Biochemist: The target is the very short patch repair endonuclease from Gammaproteobacteria, an enzyme that nicks DNA at T:G mismatches. Its sequence, possibly one domain of the whole, is: MTDVHNTATRSRNMAAIKGKDSKPEMIVRRSLHKAGFRYRLHAAELPGKPDLVFPKYKAVIFIQGCFWHQHQCSMFHWPKSRTEWWVKKISANRSYDEAVQDKLRELGWRVLLVWECALKGKARYSSEQWLDLVTLWLREGNSFNELPPS
The binder is an 88-residue miniprotein, and it starts as: DIYDALEERLESMSQDELEELLDNPRALRRFFRRFIEENDVDEDQRQILAMELIMLLMALTGADDEEFDSMNWDFDDNDAVIEFLAEQ

Predicted structure:
């Protein structure tokens, strides 16, 4: 018989370790603010609640975890434990992401995805590289783009 | 295979040792950091391996599917738990 008391306590203990913010998201916010860009968090009930909203540029930026959103890069592998559960979970995230991006563009918003691997890990851009790419996209970019490019 | 190595390492531990890892975040991080160093785990694999560690510990200490589903796996980009474990 499973020890329900210990299991419930362990689940609560793991949840209590949560951090306050995503490191990639904070890096992007701080750098863009320092570069003179103004943004809003959670501006109006936009589809998908983009991480950064730039009304001046009619643009939104999503900071995407490579695992959670199944980015095709070295930071994504299917876990061996409970793989079927993860396939369902991650596939649902992918479907939701696509629908949100489509809806935002229908509403006239430009969308940029900044993947975690662009900011950390072995294949990351330098700080100057990703900042230059993001700021150029904000000023002159098309309806949809991602970093690194697909 | 690094996943097999992790599983073998955990299966060699007593129930008391496994429960100590689950009850003590610092012990869990020290265990994971040591495992990473001993096995020269690729930087890009560490996040998923940290998730695998938690899932294996839950299974080895008797957690069932309901307990697993009750955990908040809805992590915002690079969940703080995974980042906590992957820190050096």
């Amino acid at each position: 018989m499973t020890d329900v008391h210990n299991t419930a306590t362990r689940s609560r203990n793991m949840a209590a370790i949560k951090g306050k913010d995503s490191k990639p998201e904070m890096i992007v916010r701080r750098s863009l603010h320092k570069a003179g860009f103004r943004y809003r968090l959670h501006a109006a009930e936009l589809p998908g609640k983009p991480d950064l909203v730039f009304p001046k540029y009619k643009a939104v930026i999503f900071i995407q975890g490579c695992f959670w959103h199944q980015h095709q890069c070295s930071m994504f592998h299917w876990p061996k434990s409970r793989t079927e559960w993860w396939v369902k979970k991650i596939s649902a995230n992918r479907s939701y992401d696509e629908a949100v991006q489509d809806k935002l563009r229908e509403l006239g918003w430009r969308v940029l995805l900044v993947w975690e691997c662009a900011l950390k890990g072995k294949a990351r851009y330098s700080s100057e590289q990703w900042l230059d790419l993001v700021t150029l996209w904000l000023r002159e970019g098309n309806s949809f783009n991602e970093l690194p490019p697909s | 295979d690094i996943y097999d190595a992790l599983e073998e390492r955990l299966e060699s531990m007593s129930q008391d040792e496994l429960e100590e890892l689950l009850d003590n975040p610092r012990a869990l991080r020290r265990f994971f950091r040591r495992f990473i160093e001993e096995n020269d785990v690729d930087e890009d694999q560490r996040q998923i391996l940290a998730m695998e560690l938690i899932m294996l510990l839950m299974a080895l200490t008797g957690a069932d599917d309901e307990e697993f589903d009750s955990m908040n796996w809805d992590f915002d980009d690079n969940d703080a738990v995974i980042e906590f474990l992957a820190e050096q």
What does the site look like?

Structural biologist: Everything here is computed: a model predicts the complexes and judges how binding changes, and nothing has been measured. The target offers aromatic residues, Phe67, Trp68, Trp85 and Trp86, beside basic ones, including Lys80, Arg82, Lys120, Lys122 and Arg124. A further patch holds Arg10, Met14 and Ile17. The binder is helical and rich in acidic residues. Its helix 4 runs past Phe67, Lys80 and Ser81, while helices 5 and 6 and the loop between them cover Trp85, Trp86 and Ile17.

Biochemist: Step one is Met58Ile + Asp79Ser. Is this variant expected to keep, gain or lose binding?

Structural biologist: Likely to lose it, by a large margin, so the incumbent stays. Met58 in helix 4 and Asp79 in helix 6 have no steady contact with the target beforehand, and the variant gets no definite placement on it. The contacts therefore don't explain the loss.

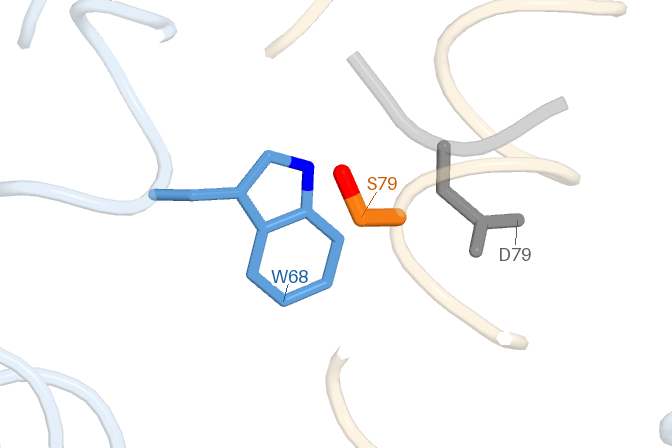
Close-up of Asp79Ser near target Trp68, with the old side chain gray, the new one orange and the target's residues blue. Only one of the repeated predictions is pictured each time, with dashes for its possible hydrogen bonds; a bond that most other predictions lack is treated as absent in the text.

Biochemist: Step two is Glu52Asn + Asp76Pro. Does it make a weaker binder?

Structural biologist: Yes, a much weaker one by prediction, and it is dropped. Glu52, in helix 4, packs against target Lys80 and Ser81 and hydrogen-bonds to Ser81 and to the backbone of both. Asp76, in helix 6, has no steady contact. The model can't place the variant reliably. Asparagine is shorter and uncharged, which probably suits Lys80 less well, but the proline could be equally to blame.

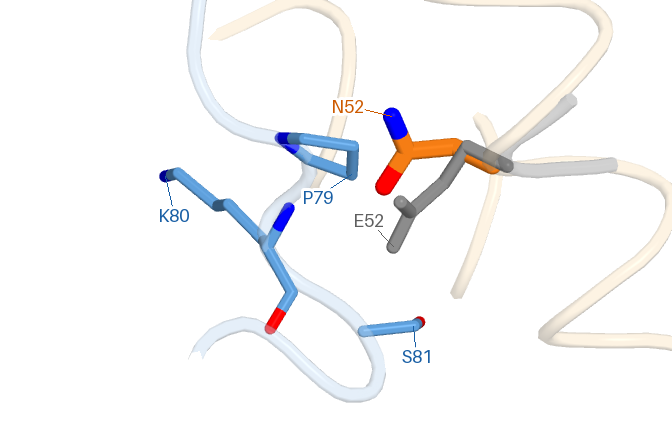
Close-up of Glu52Asn, laid onto the earlier design's pose, with target Pro79, Lys80 and Ser81.

Biochemist: Step three is Gln45Ser + Ile48Val, both in helix 4. Should this variant bind worse than the incumbent?

Structural biologist: No, it is predicted to bind far better, and both mutations are carried forward. Ile48 packs on target Phe67, Phe76 and His77; Val48 keeps Phe67 and His77 and exchanges Phe76 for Pro79. Residue 45 only grazes His77 before and after. Elsewhere, Asp42 now packs on Lys122, while Ala80 leaves Lys18. The smaller valine may fit better, though these modest shifts hardly account for so large a gain.

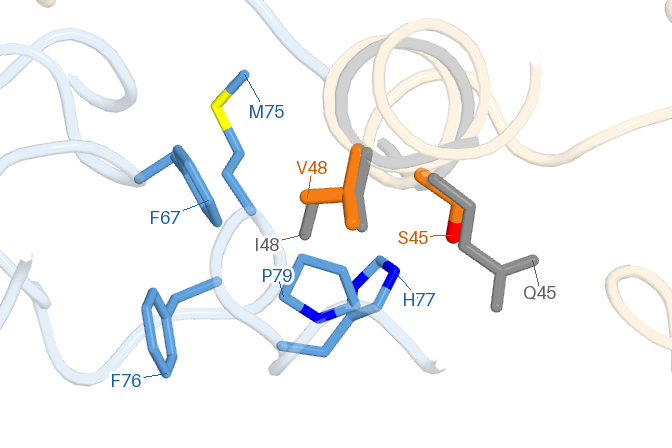
Close-up of Gln45Ser and Ile48Val with target Phe67, Met75, Phe76, His77 and Pro79.

Biochemist: Step four is Asp76Asn + Asn78Ala, in helix 6. Is complex formation favoured or disfavoured?

Structural biologist: Disfavoured, according to the model, so neither is kept. In the incumbent, the backbone of Asp76 hydrogen-bonds to target Lys23; Asn76 has no steady contact. Ala78 gains packing on Trp68, Trp73 gains a backbone hydrogen bond to Lys89, and Ala80 returns to Lys18. Perhaps losing a negative charge near Lys23 outweighs those gains.

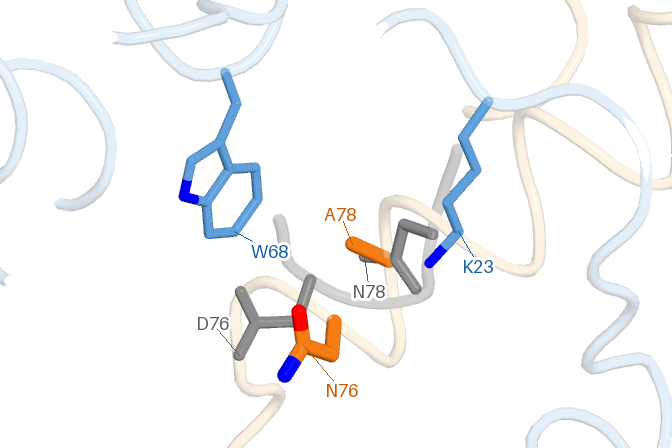
Close-up of Asp76Asn and Asn78Ala with target Lys23 and Trp68.

Biochemist: Step five is Glu43Tyr + Phe68Trp. Does the variant lose affinity?

Structural biologist: Yes, some affinity is predicted to be lost, and the incumbent stands. Glu43, at the start of helix 4, packs on target Gly121 and Lys122 and forms a salt bridge with Arg124; Tyr43 keeps only Gly121. In helix 5, Trp68 holds Phe68's packing on Arg82 and Trp85 and adds Trp86. Meanwhile Ile54 loses Met14, and Asp69 loses its hydrogen bond to Trp85. The missing charge pair with Arg124 is a plausible cause.

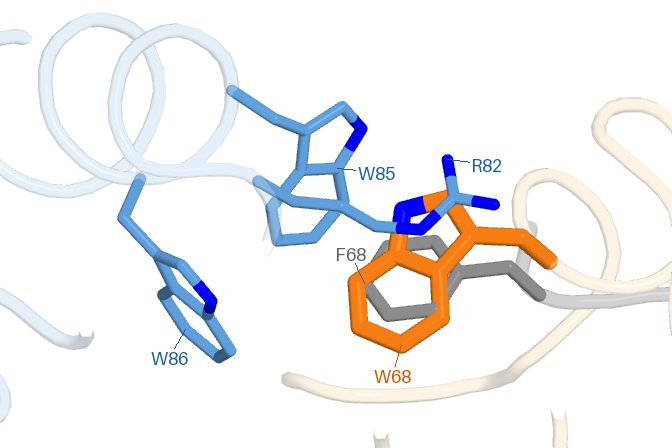
Close-up of Phe68Trp with target Arg82, Trp85 and Trp86.

Biochemist: Step six is Gln47Ile + Glu87Asp: good idea or bad idea?

Structural biologist: Neither, really; predicted binding holds steady, and the incumbent is unchanged. Gln47, in helix 4, lightly touches target Phe67 and Glu116, and Ile47 adds a light touch on Met75. In the C-terminal tail, residue 87 shifts from brushing Lys20 to brushing Ser22. Glu19 and Asp23 pick up Arg10, but Glu67 gives up its hydrogen bond to Thr7, gaining Ala8, and Ile54 leaves Met14. With such slight contacts at both sites, a small effect seems reasonable.

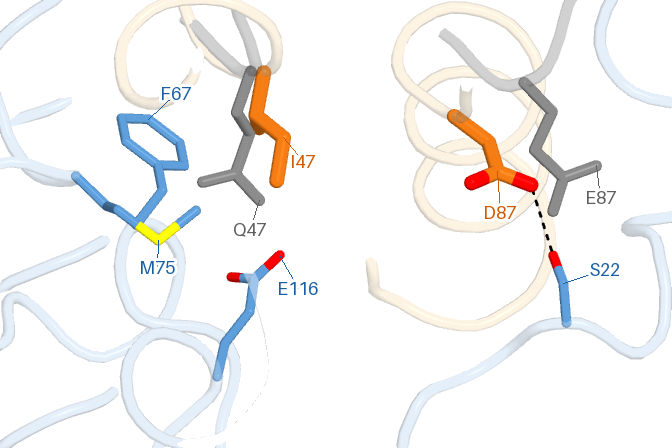
Close-up of Gln47Ile and Glu87Asp, the old binder laid onto the new pose, with target Ser22, Phe67, Met75 and Glu116.

Biochemist: Step seven is Asp44Asn + Val48Ile. Will it keep, gain or lose binding?

Structural biologist: It is likely to lose a great deal, so both are discarded. Asp44, in helix 4, hydrogen-bonds to target Ser74 and to the backbone of Lys122, and packs on Ser74, Met75 and Lys122. Val48 sits on Phe67, His77 and Pro79, and this mutation restores the original isoleucine. No dependable pose emerges. Asparagine lacks the charge that suits Lys122, but the two mutations can't be separated.

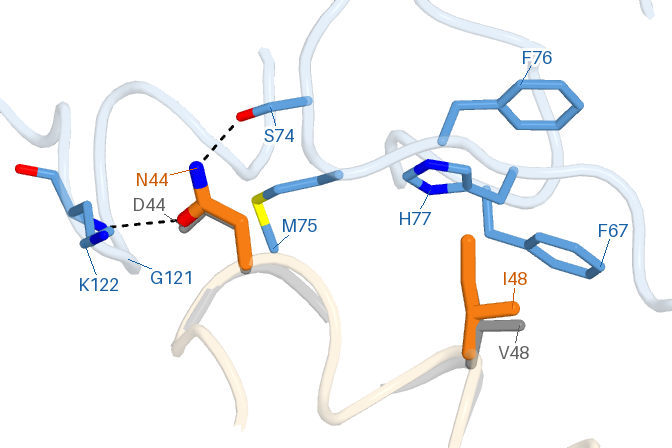
Close-up of Asp44Asn and Val48Ile with target Phe67, Ser74, Met75, Phe76, His77, Gly121 and Lys122.

Biochemist: Step eight is Ala63Gly + Trp73Ala. Is this a weaker binder?

Structural biologist: Yes, far weaker by prediction, and it goes no further. Trp73, in the loop before helix 6, packs on target Trp85 and Trp86, whereas Ala63, in the preceding loop, has no steady contact. The variant's position on the target is left uncertain. Alanine removes a large aromatic surface from an aromatic patch, a likely cause, although the glycine isn't ruled out.

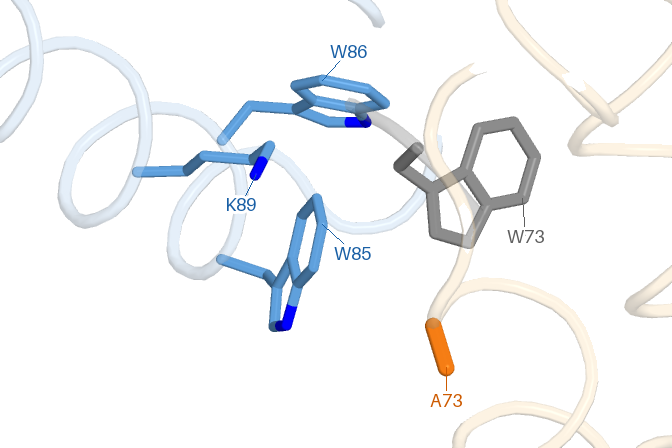
Close-up of Trp73Ala, laid onto the earlier design's pose, with target Trp85, Trp86 and Lys89.

Biochemist: Step nine is Val48Leu + Phe68Gln. Should it bind worse than the incumbent?

Structural biologist: Yes, much worse, the model suggests, so the incumbent remains. Val48 packs on target Phe67, His77 and Pro79, and Phe68 on Arg82 and Trp85. The model finds no trustworthy arrangement for the variant. Glutamine is polar and non-aromatic, a poor match for Trp85, but leucine's share of the loss is unknown.

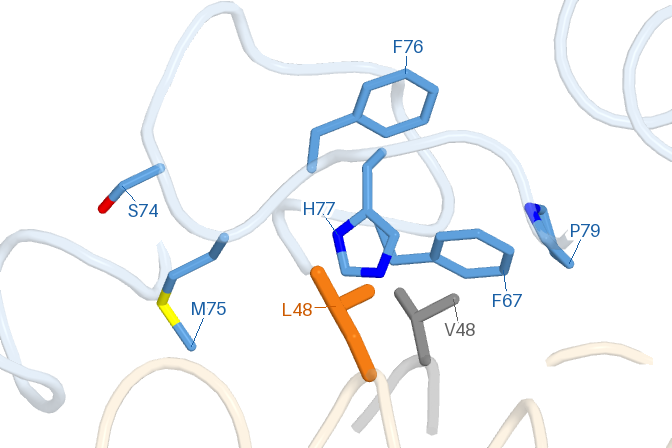
Close-up of Val48Leu, laid onto the earlier design's pose, with target Phe67, Ser74, Met75, Phe76, His77 and Pro79.

Biochemist: Step ten is Asp69Glu + Asp77Asn. Is formation favoured or disfavoured?

Structural biologist: Favoured, by a clear predicted margin, and both mutations join the incumbent. In helix 5, Asp69's hydrogen bond to target Trp85 gives way to a light touch from Glu69. In helix 6, Asp77 only brushes Lys23, while Asn77 hydrogen-bonds to it through its backbone. Gln47 also gains a hydrogen bond to Glu116, and Ala80 packs on Lys18. The new contacts may outweigh the lost one, but which mutation helps is unclear.

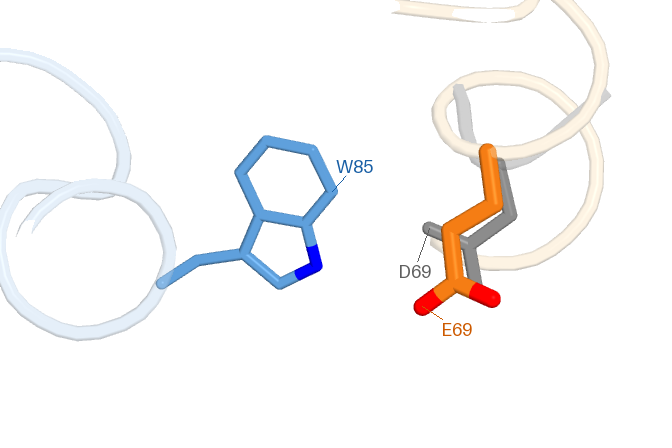
Close-up of Asp69Glu with target Trp85.

Biochemist: Step eleven is Asn77Trp + Glu83Lys, both in helix 6. Does the variant lose affinity?

Structural biologist: No, affinity is predicted to be preserved, and the incumbent carries on unaltered. Trp77 swaps the backbone hydrogen bond to target Lys23 for packing on Met14. Glu83 grazes Gly19, and Lys83 grazes Asp21, Ser22 and Lys23. Phe68 gains Trp86, but Pro25 loses Ile17 and Ala80 loses Lys18. Gains and losses seem to balance.

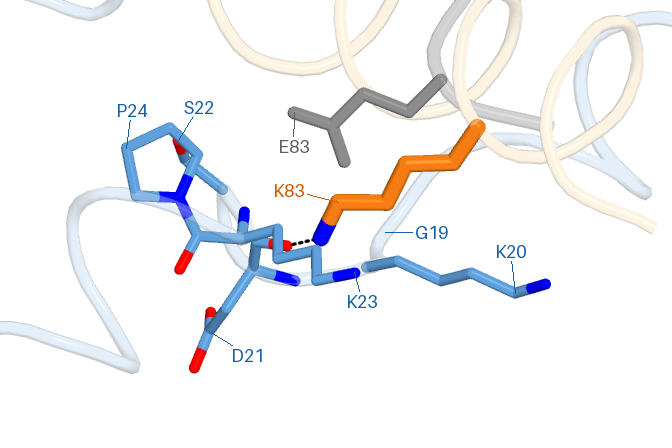
Close-up of Glu83Lys with target Gly19, Lys20, Asp21, Ser22, Lys23 and Pro24.

Biochemist: Step twelve is Glu43Asn + Phe75Tyr: good idea or bad?

Structural biologist: Bad; predicted binding drops sharply, and neither is kept. Glu43 packs on target Gly121 and Lys122 and pairs with Arg124, while Phe75, in helix 6, packs on Trp68. The variant has no clear docked position. Asparagine can't form the salt bridge with Arg124, which may matter, but the added tyrosine hydroxyl could also contribute.

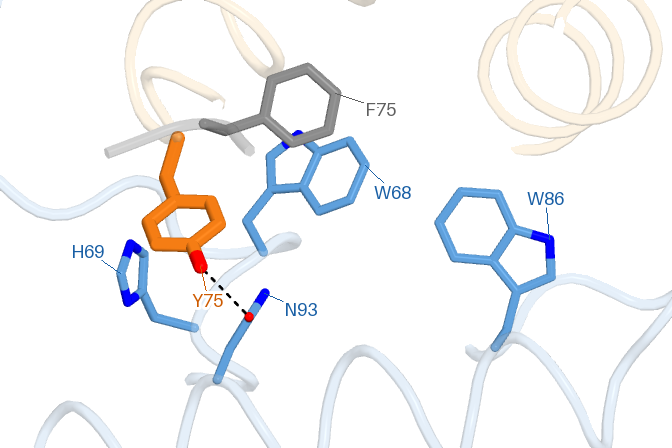
Close-up of Phe75Tyr with target Trp68, His69, Trp86 and Asn93.

Biochemist: Step thirteen is Glu52Met + Phe84Leu. Keep, gain or lose?

Structural biologist: Lose, and heavily, by the model's reckoning; the incumbent holds. Glu52 still has its hydrogen bonds and packing at target Lys80 and Ser81, and Phe84, in helix 6, packs on Ile17. Once more, the model can't settle the pose. Methionine has no charge to offer Lys80, a probable handicap, though leucine's effect isn't isolated.

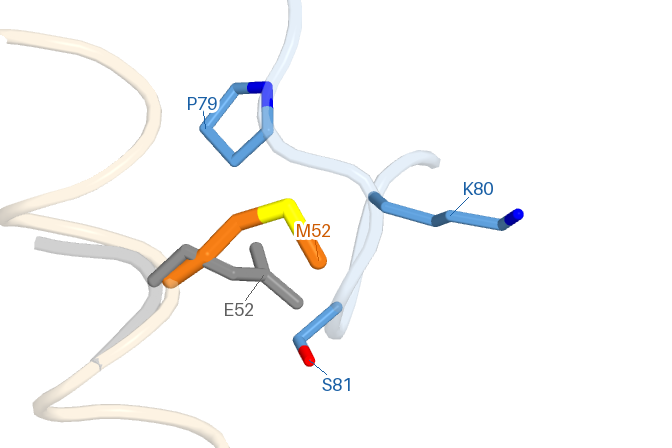
Close-up of Glu52Met, laid onto the earlier design's pose, with target Pro79, Lys80 and Ser81.

Biochemist: Step fourteen is Ser45Lys + Asn77Gln. Does it weaken the binder?

Structural biologist: Not weaker, just equivalent by prediction, so the incumbent is retained. Ser45 hydrogen-bonds to target His77, and Lys45 packs on it instead. Gln77 lacks the backbone hydrogen bond to Lys23, and Gln47 loses Glu116. Those contacts apparently contribute little.

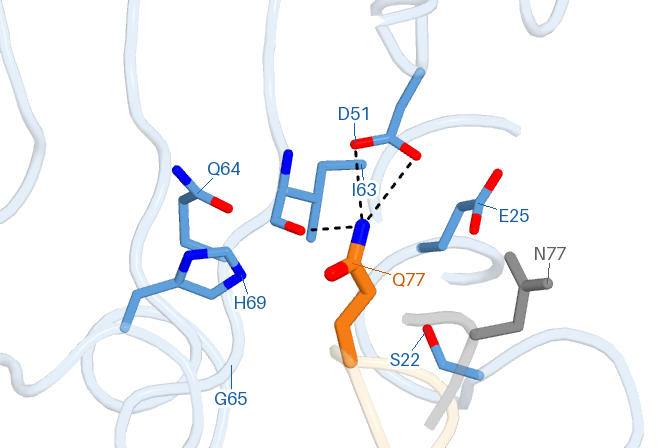
Close-up of Asn77Gln, the old binder laid onto the new pose, with target Ser22, Glu25, Asp51, Ile63, Gln64, Gly65 and His69.

Biochemist: Step fifteen is Ala59Asp + Asp79Ser. Should this variant bind worse than the incumbent?

Structural biologist: No, it should bind better, by a clear predicted margin, and both mutations are carried forward. Ala59, at the end of helix 4, has no steady contact; Asp59 forms a salt bridge with target Arg82. Ser79 only brushes Lys23, and Ala80 leaves Lys18. The new charge pair is the likeliest reason. Asp79Ser also appears in step one, with a different partner and background, so its own effect remains open.

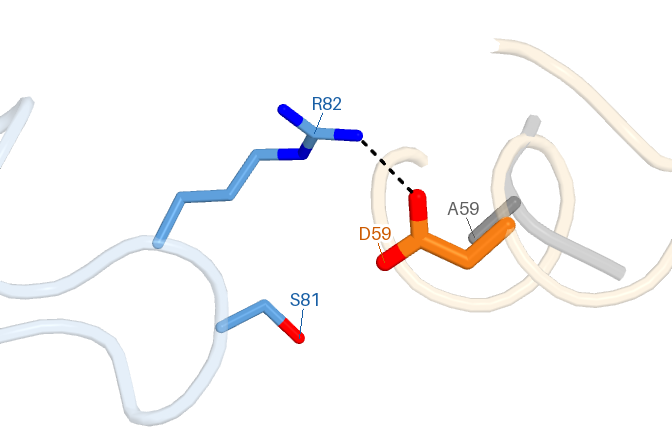
Close-up of Ala59Asp with target Ser81 and Arg82.

Biochemist: Step sixteen is Asp59Trp + Trp73Tyr. Favoured or disfavoured?

Structural biologist: Strongly disfavoured in the prediction, so the incumbent stays. Trp59 packs on target Arg82 but gives up the salt bridge. Trp73 packs on Trp85 and Trp86, with a backbone hydrogen bond to Lys89; Tyr73 merely grazes Lys89. Met55 also loses Ser81, and Phe68 loses Trp85. Much aromatic contact disappears, which probably hurts, alongside the lost charge pair.

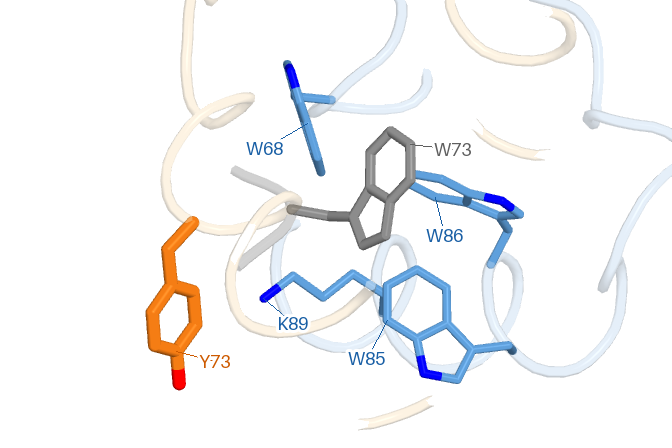
Close-up of Trp73Tyr with target Trp68, Trp85, Trp86 and Lys89.

Biochemist: Step seventeen is Glu52Asn + Asn72Val. Does it cost affinity?

Structural biologist: Yes, a large loss is predicted, and the incumbent is unchanged. Asn52 keeps the hydrogen bonds to the backbone of target Lys80 and Ser81, but loses the packing and the bond to Ser81's side chain. Val72, in the loop, packs on Trp85 and Trp86 just as Trp73 leaves both. Asp59 gains Ser81 and Asp76 gains Trp68, without rescuing the variant. Valine is probably a poor substitute for tryptophan there.

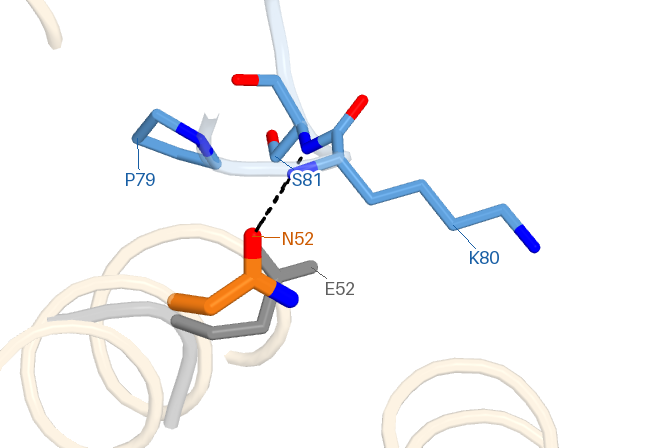
Close-up of Glu52Asn with target Pro79, Lys80 and Ser81.

Biochemist: Which design is the overall best?

Structural biologist: The incumbent from step fifteen, carrying Gln45Ser, Ile48Val, Ala59Asp, Asp69Glu, Asp77Asn and Asp79Ser. It is predicted to bind far better than the start, though whether it really binds is unknown. Its sequence is: DIYDALEERLESMSQDELEELLDNPRALRRFFRRFIEENDVDEDSRQVLAMELIMLLMDLTGADDEEFESMNWDFDNNSAVIEFLAEQ

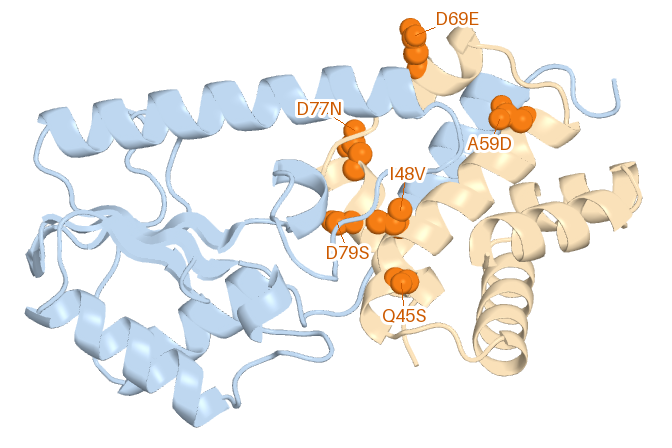
The whole complex, target pale blue and binder pale orange, with the side chains that differ from the start as orange spheres.

Biochemist: So what does this target want from a binder?

Structural biologist: The predictions favor acidic side chains facing its basic residues: Glu43 toward Arg124, Asp44 by Lys122, Glu52 at Lys80 and Ser81, and Asp59 toward Arg82. They also favor aromatics on its aromatic patch, with Trp73 across Trp85 and Trp86, and Phe68 on Arg82 and Trp85. Even tyrosine at 73 or tryptophan at 68 comes with a loss. At 48, the compact valine looks preferable to isoleucine or leucine. Phe75 on Trp68 and Phe84 on Ile17 also look worth keeping, on thinner evidence.

Positions 45, 47, 77, 83 and 87 appear tolerant, each accepting at least one replacement without a predicted loss. What to avoid is neutralizing the acids at 43, 44 and 52, or shrinking the aromatic at 73. Every step pairs two mutations, so these lessons are leanings, not proofs for single residues.